Interviewer: A leucine on one strand of aminoglycoside N6'-acetyltransferase sits amid the site, touched by several side chains from the second helix of a 72-residue minibinder.

The target is: MIKLESFKKSDFKQLINWINSEEFLIQWSGNAFTFPLDEQQLEKYIESANTLAFKVVDEETSDVIGHISLGQIDNINKSARIGKVLVGNTKMRGRSIGKHMMKAVLHIAFDELKLHRVTLGVYDFNTSAISCYEKIGFVKEGLLRESKRVGETYWNLWEMSMLEYEWKK

The starting binder, our first parent sequence, is: QDFSNLILTPEEFKALQELAKALEEYLEELKKTPPGEEKERRKRIAEELFLDIRFLLLKSKQNRDIAEDRRQ

The predicted pose of the binder on its target:
Amino acid sequence: MIKLESFKKSDFKQLINWINSEEFLIQWSGNAFTFPLDEQQLEKYIESANTLAFKVVDEETSDVIGHISLGQIDNINKSARIGKVLVGNTKMRGRSIGKHMMKAVLHIAFDELKLHRVTLGVYDFNTSAISCYEKIGFVKEGLLRESKRVGETYWNLWEMSMLEYEWKK
Amino acid sequence: QDFSNLILTPEEFKALQELAKALEEYLEELKKTPPGEEKERRKRIAEELFLDIRFLLLKSKQNRDIAEDRRQ
Repeated sequence: MIKLESFKKSDFKQLINWINSEEFLIQWSGNAFTFPLDEQQLEKYIESANTLAFKVVDEETSDVIGHISLGQIDNINKSARIGKVLVGNTKMRGRSIGKHMMKAVLHIAFDELKLHRVTLGVYDFNTSAISCYEKIGFVKEGLLRESKRVGETYWNLWEMSMLEYEWKK
Repeated sequence: QDFSNLILTPEEFKALQELAKALEEYLEELKKTPPGEEKERRKRIAEELFLDIRFLLLKSKQNRDIAEDRRQ
């Protein structure tokens, strides 16, 4: 089992160590940060308005094993965006940690905040994440073709969403 | 729920007080509104105020955890 806890300054170094390449930074965070990730950027991130940033904790070991955020929280339109999804380099117990942390954030979004719509972006080559999100109940809305320049090439981003009446409690 | 465990900035506390006061006033008006379209509109507005309060409480909890961590 996992739980979500506040992401804070004492967690920065571990996250920075996990994010050790520009391509991984882009996959994890899109345009939110510049490589190399550093503590100054993370200070601004945890102070962001309309964002809840979480570390993912293994309840059995108390280890920090990942990161996830609920951002762009919009109480007028009842929407938010899941992002910065990361399963750290730990020895997993053969469980889908990614699935559990997504469901924990969806519980906050739909059950606690009563949002109507939750979105995410995922690059089209990340087929395991796409499969995971589809199994949870996310639906592809569209492909943002060549929306992110990476070196000499461009990446395509799937926009996916879930509505509150599609969420299984 | 357990508001005694929250540490709010003066700005957050003022925002919470204003939202709570607005919600109380709106609920009072809702009681006086007869059933119909206007009552449903007022219910939706009251719900929006409540959800703003809930988000502020969640964010303030994270801000408190951050502040405590920095002192250590």

What kind of evidence do we have?

Designer: Every structure and binding outcome here is a computational prediction, and nothing is measured.

Interviewer: True or false: the p.Asp65Asn mutant binds less tightly than the parent sequence.

Designer: True, it is predicted to bind far less tightly. Binder Asp65 hydrogen-bonds to target Ser6, whereas the mutant has no reliable placement. Asparagine is nearly the same shape, which suggests the charged carboxylate matters.

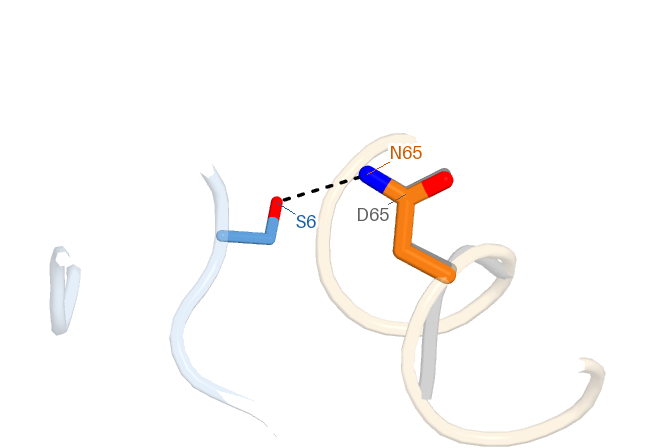
The p.Asp65Asn change beside target Ser6, with the old side chain gray, the new one orange and the target blue. These views use one predicted model apiece and draw its polar contacts as dashes; the text goes by what most predictions agree on, which may be fewer bonds.

Interviewer: Would p.Leu58Arg bind more weakly or more strongly?

Designer: More weakly, the prediction says. Binder Leu58 rests against target Leu52 and Leu113. The mutant's position is uncertain, but a charge probably suits that greasy patch poorly.

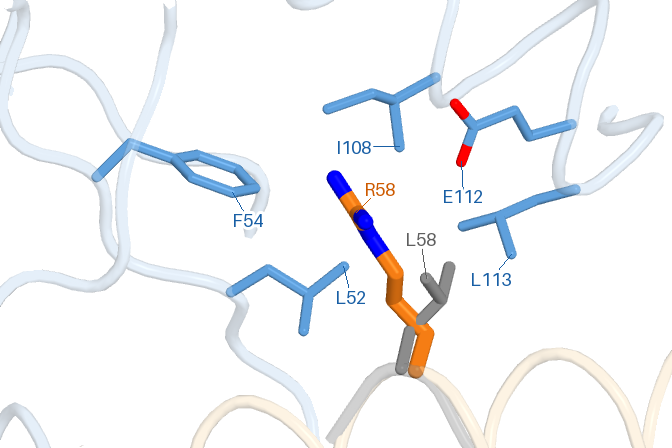
The p.Leu58Arg change among target Leu52, Phe54, Ile108, Glu112 and Leu113.

Interviewer: Does p.Lys59Ile with p.Arg70Pro leave affinity intact?

Designer: No, predicted affinity drops sharply, and no dependable complex emerges. Binder Lys59 hydrogen-bonds to the backbone of target Ile46, Ser48 and Thr51, while Arg70 forms salt bridges with target Glu43 and Glu47. Neither replacement can make those bonds, and proline may also disrupt the helix. Either could be responsible.

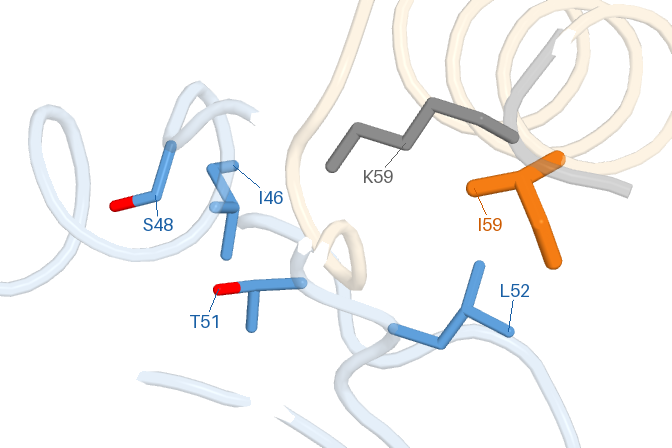
The p.Lys59Ile change, overlaid on the parent's pose, with target Ile46, Ser48, Thr51 and Leu52.

Interviewer: True or false: p.Asp69His loosens binding.

Designer: True, and greatly, as modelled. Binder Asp69 touches target Lys8 and hydrogen-bonds to Ser10 and the backbone of Lys9 and Ser10. The mutant cannot be placed with confidence; a bulkier ring presumably cannot accept those bonds as a carboxylate does.

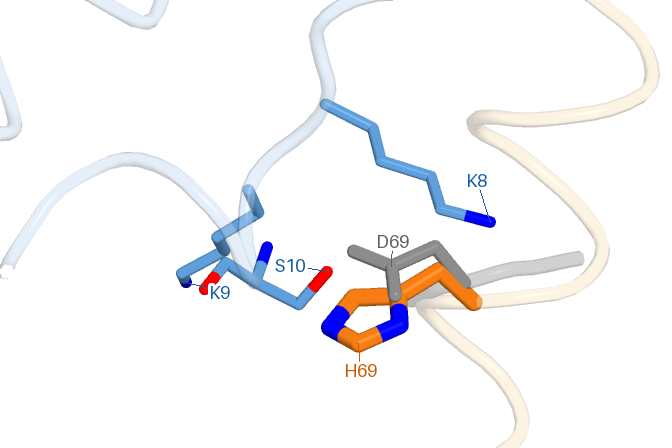
The p.Asp69His change beside target Lys8, Lys9 and Ser10.

Interviewer: Would p.Gln1Arg, p.Ser60Ala and p.Arg71Lys together make binding weaker or stronger?

Designer: Far stronger in the prediction, so this becomes the parent sequence. None of the old residues holds a steady contact. Now the backbone of Arg1, in the binder's opening loop, hydrogen-bonds to target Asn50, while Ala60 and Lys71 stay unengaged. Binder Ser4 also settles against target Glu47, and binder Leu51 against Asn75. No single change can take the credit.

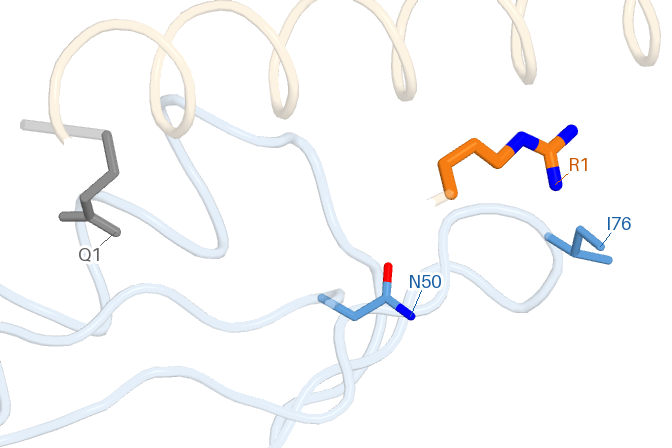
The p.Gln1Arg change near target Asn50 and Ile76, with the old binder overlaid on the new pose.

Interviewer: Does affinity survive p.Glu48Asp, p.Leu51Phe and p.Gln62Lys, all in the second helix?

Designer: No, computed affinity drops. Binder Asp48 gains a salt bridge with target Lys78, and Phe51 reaches target Ile73, Leu113 and Leu115. But position 62 trades its contacts with target Ser6, Leu52 and the Ala53 backbone for a bond to the Ile46 backbone, and binder Lys59 releases target Thr51. The losses may outweigh the gains.

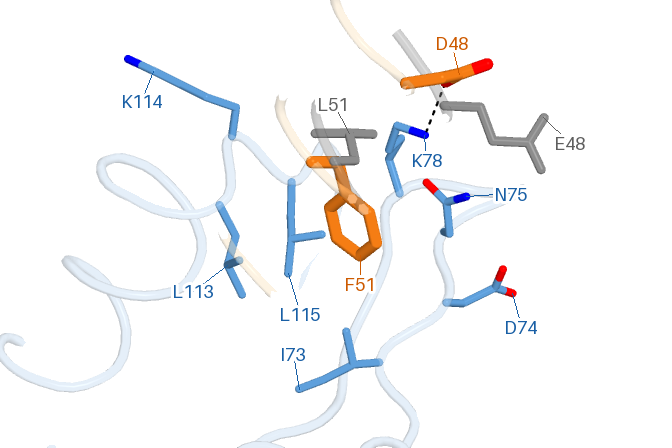
The p.Leu51Phe and p.Glu48Asp changes near target Ile73, Asn75, Lys78, Leu113 and Leu115.

Interviewer: True or false: p.Ile53Val with p.Arg54Met binds less tightly.

Designer: False; it is predicted to bind more tightly and becomes the parent sequence. Binder position 53 has no lasting contact either way. Met54 gives up arginine's hydrogen bond to the target Glu112 backbone and only grazes Glu112 and Leu113. Meanwhile binder Arg1 pairs with Glu112, and Phe55 meets target Ala49. These shifts don't clearly explain the gain.

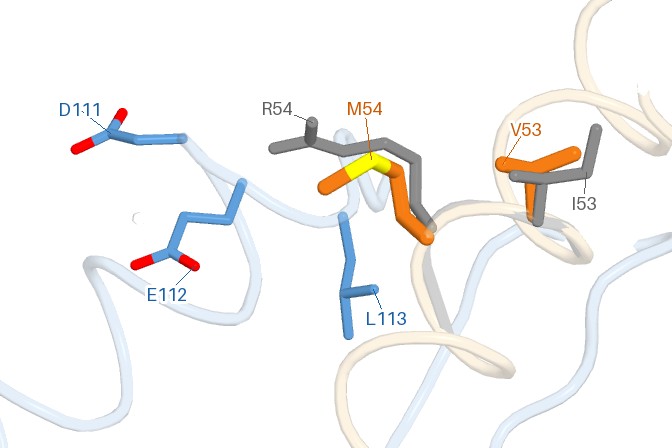
The p.Arg54Met and p.Ile53Val changes with target Asp111, Glu112 and Leu113.

Interviewer: Would p.Glu68Arg weaken binding or strengthen it?

Designer: Weaken it, by the prediction. Neither side chain at this helical binder position steadily touches the target, so contacts offer no explanation.

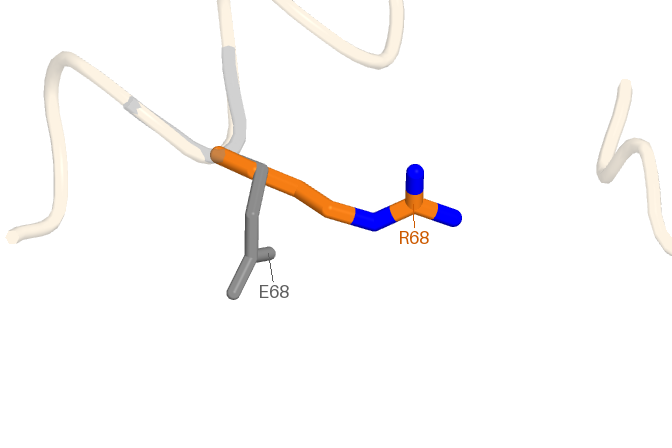
The p.Glu68Arg change, with no target residue close enough to draw.

Interviewer: Does p.Gly36Ser leave affinity as it is?

Designer: No, predicted affinity actually increases, making this the parent sequence. Neither residue in this binder loop engages the target, so the effect is presumably indirect. Binder Glu24 gains a salt bridge with target Lys114, Ser4 meets target Glu47, and Arg1 leaves target Glu112 for Asn50.

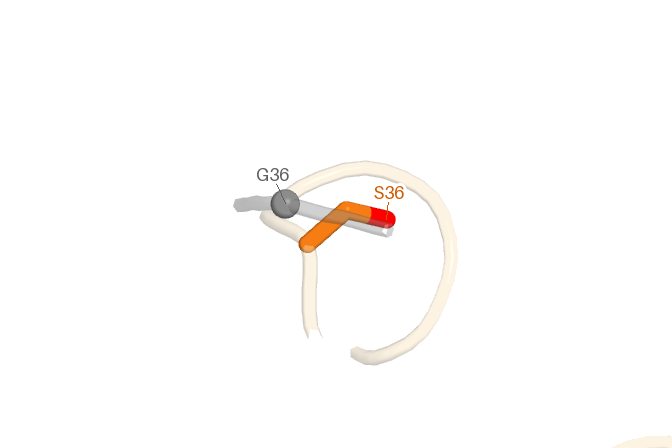
The p.Gly36Ser change, with no target residue close enough to draw.

Interviewer: True or false: the p.Arg1Ala mutant binds less tightly.

Designer: False; modelled binding is roughly equal, and the parent sequence stays. Binder Arg1 hydrogen-bonds to target Asn50 and Asn75, while alanine merely brushes Asn50. Those bonds appear dispensable.

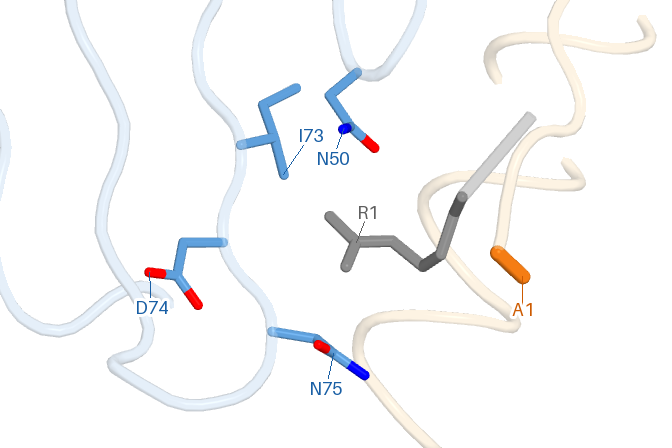
The p.Arg1Ala change near target Asn50, Ile73, Asp74 and Asn75.

Interviewer: Would p.Arg1Gln, p.Leu51Ile and p.Ile66Val make binding weaker or stronger?

Designer: Probably neither; the prediction is about level, so they aren't kept. Binder Gln1 disengages. Ile51 retains target Asn75 and Leu115 but swaps Leu113 for Lys78, and Val66 retains target Ile46 but loses Lys8. Similar aliphatic side chains seem tolerated at both helical positions.

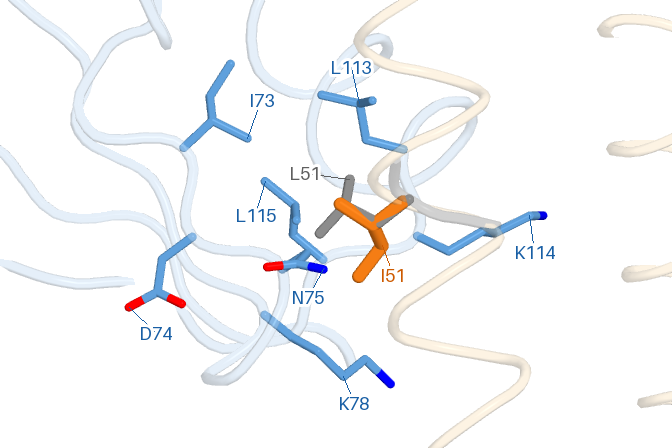
The p.Leu51Ile change near target Asn75, Lys78, Leu113 and Leu115.

Interviewer: Does p.Arg1Met with p.Leu51Phe preserve affinity?

Designer: No, it is predicted to drop. Binder Met1 has no stable contact, Phe51 exchanges target Leu113 for Ile73, and the binder's own Glu47 loses its salt bridge with target Lys78. Since position 1 tolerates other replacements, the bulky ring is the likelier cause, though no mutant isolates it.

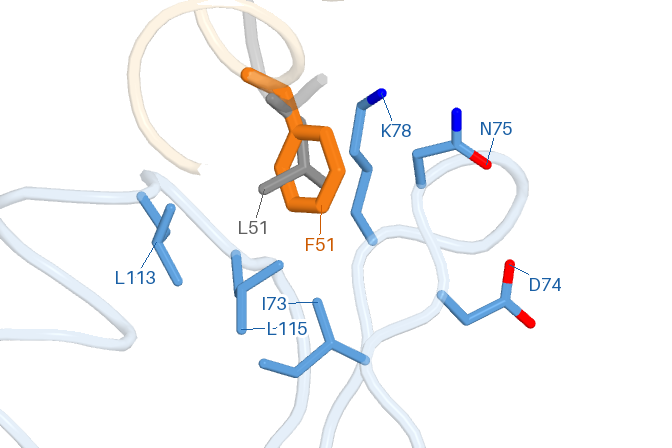
The p.Leu51Phe change near target Ile73, Asn75, Lys78, Leu113 and Leu115.

Interviewer: True or false: combining p.Asn5His, p.Asp52Ser and p.Leu58Met weakens binding.

Designer: False; computed binding is much the same, and the parent sequence stands. Binder His5 leans on target Glu47, which asparagine only skims, and Ser52 keeps the hydrogen bond to target Asn75. Met58 holds target Leu52 and Leu113 and adds Ile108 and Glu112, consistent with that patch accepting another hydrophobic side chain.

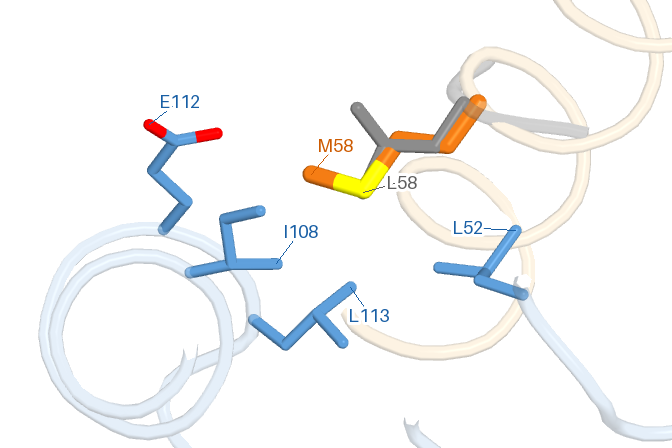
The p.Leu58Met change among target Leu52, Ile108, Glu112 and Leu113.

Interviewer: Would p.Phe55Pro with p.Asp65Ala bind more weakly or more strongly?

Designer: Far more weakly, as predicted, with no trustworthy bound arrangement. Binder Phe55 lies against target Asn50, Leu52 and Ile73. Proline removes that ring and may kink the helix, while alanine cannot make Asp65's bond to target Ser6. Both plausibly hurt.

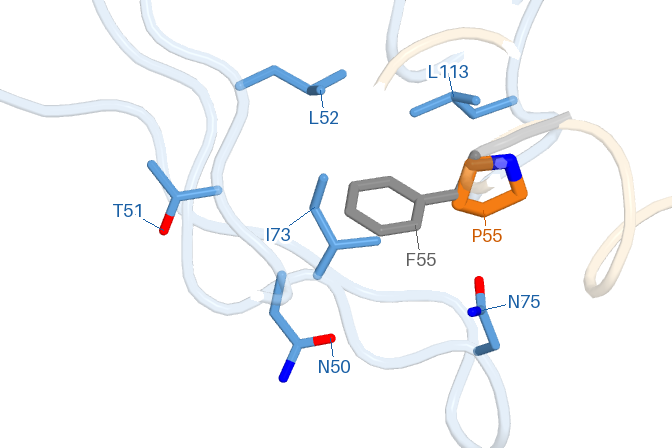
The p.Phe55Pro change near target Asn50, Leu52 and Ile73.

Interviewer: Do p.Arg1Gln, p.Met54Thr and p.Arg70Glu leave affinity intact?

Designer: No, expected affinity falls. Binder Gln1 loses arginine's hydrogen bonds, and Thr54 scarcely reaches target Glu112, where methionine rests. Glu70 forfeits the salt bridges to target Glu43 and Glu47. Repulsion from those acids is plausible, but the effects can't be separated.

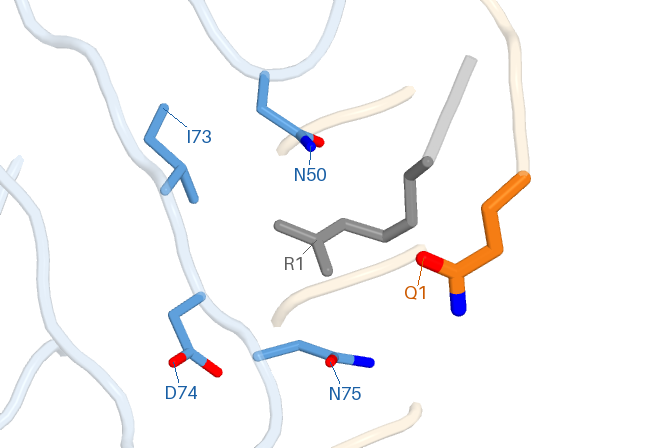
The p.Arg1Gln change near target Asn50, Ile73, Asp74 and Asn75.

Interviewer: True or false: the p.Lys59Val mutant binds less tightly.

Designer: True, predicted binding is far weaker, and the mutant's placement is unresolved. Binder Lys59 lies along target Leu52 and hydrogen-bonds to the backbone of Ile46 and Thr51. Valine, like isoleucine earlier, lacks the reach and the amino group, which probably explains the loss.

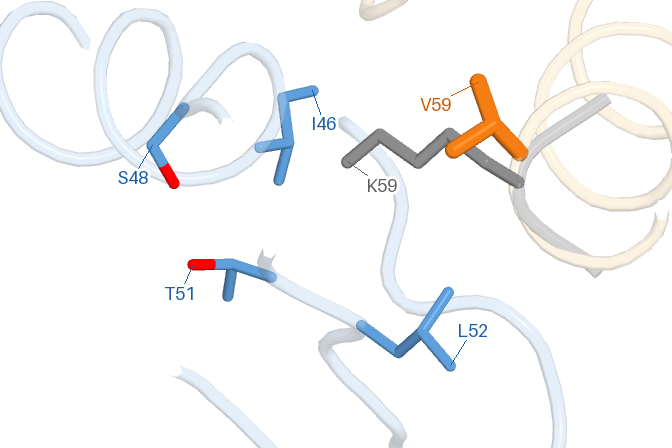
The p.Lys59Val change, overlaid on the parent's pose, with target Ile46, Ser48, Thr51 and Leu52.

Interviewer: Which design comes out best?

Designer: The one carrying p.Gln1Arg, p.Gly36Ser, p.Ile53Val, p.Arg54Met, p.Ser60Ala and p.Arg71Lys. It is predicted to bind far better than the start, with a confidently modelled interface.

Its sequence is: RDFSNLILTPEEFKALQELAKALEEYLEELKKTPPSEEKERRKRIAEELFLDVMFLLLKAKQNRDIAEDRKQ

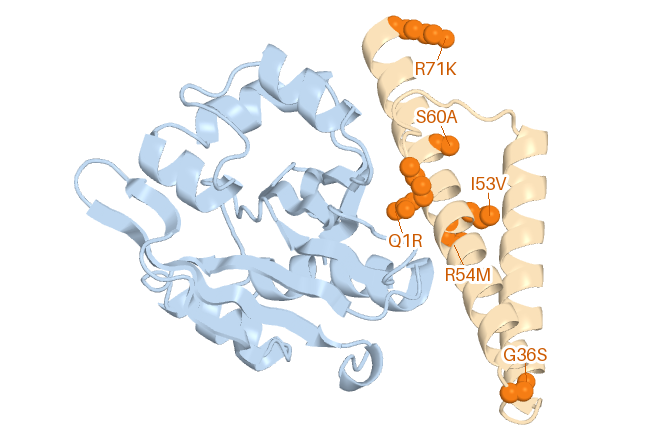
The final complex, with the target pale blue, the binder pale orange and side chains that differ from the start as orange spheres.

Interviewer: So what does this target want from a binder?

Designer: The predictions favor a helix with polar anchors beside a hydrophobic patch. The clearest anchors are binder Lys59, reaching the target backbone at Ile46 and Thr51, Asp65 at target Ser6, and Asp69 at target Lys9 and Ser10. Over target Leu52 and Leu113, they favor leucine or methionine at binder position 58.

With less certainty, because those changes come in groups, they favor binder Phe55 and Gln62 against target Leu52, leucine or isoleucine at binder position 51, and a positive Arg70 facing target Glu43 and Glu47. Binder position 1 is forgiving.

They disfavor replacing the anchors, even conservatively, and arginine at 58 or 68, and probably also a ring at 51 or proline in the helix. The predicted gains all come from changes at the edge of the interface or away from it, with the anchors left in place.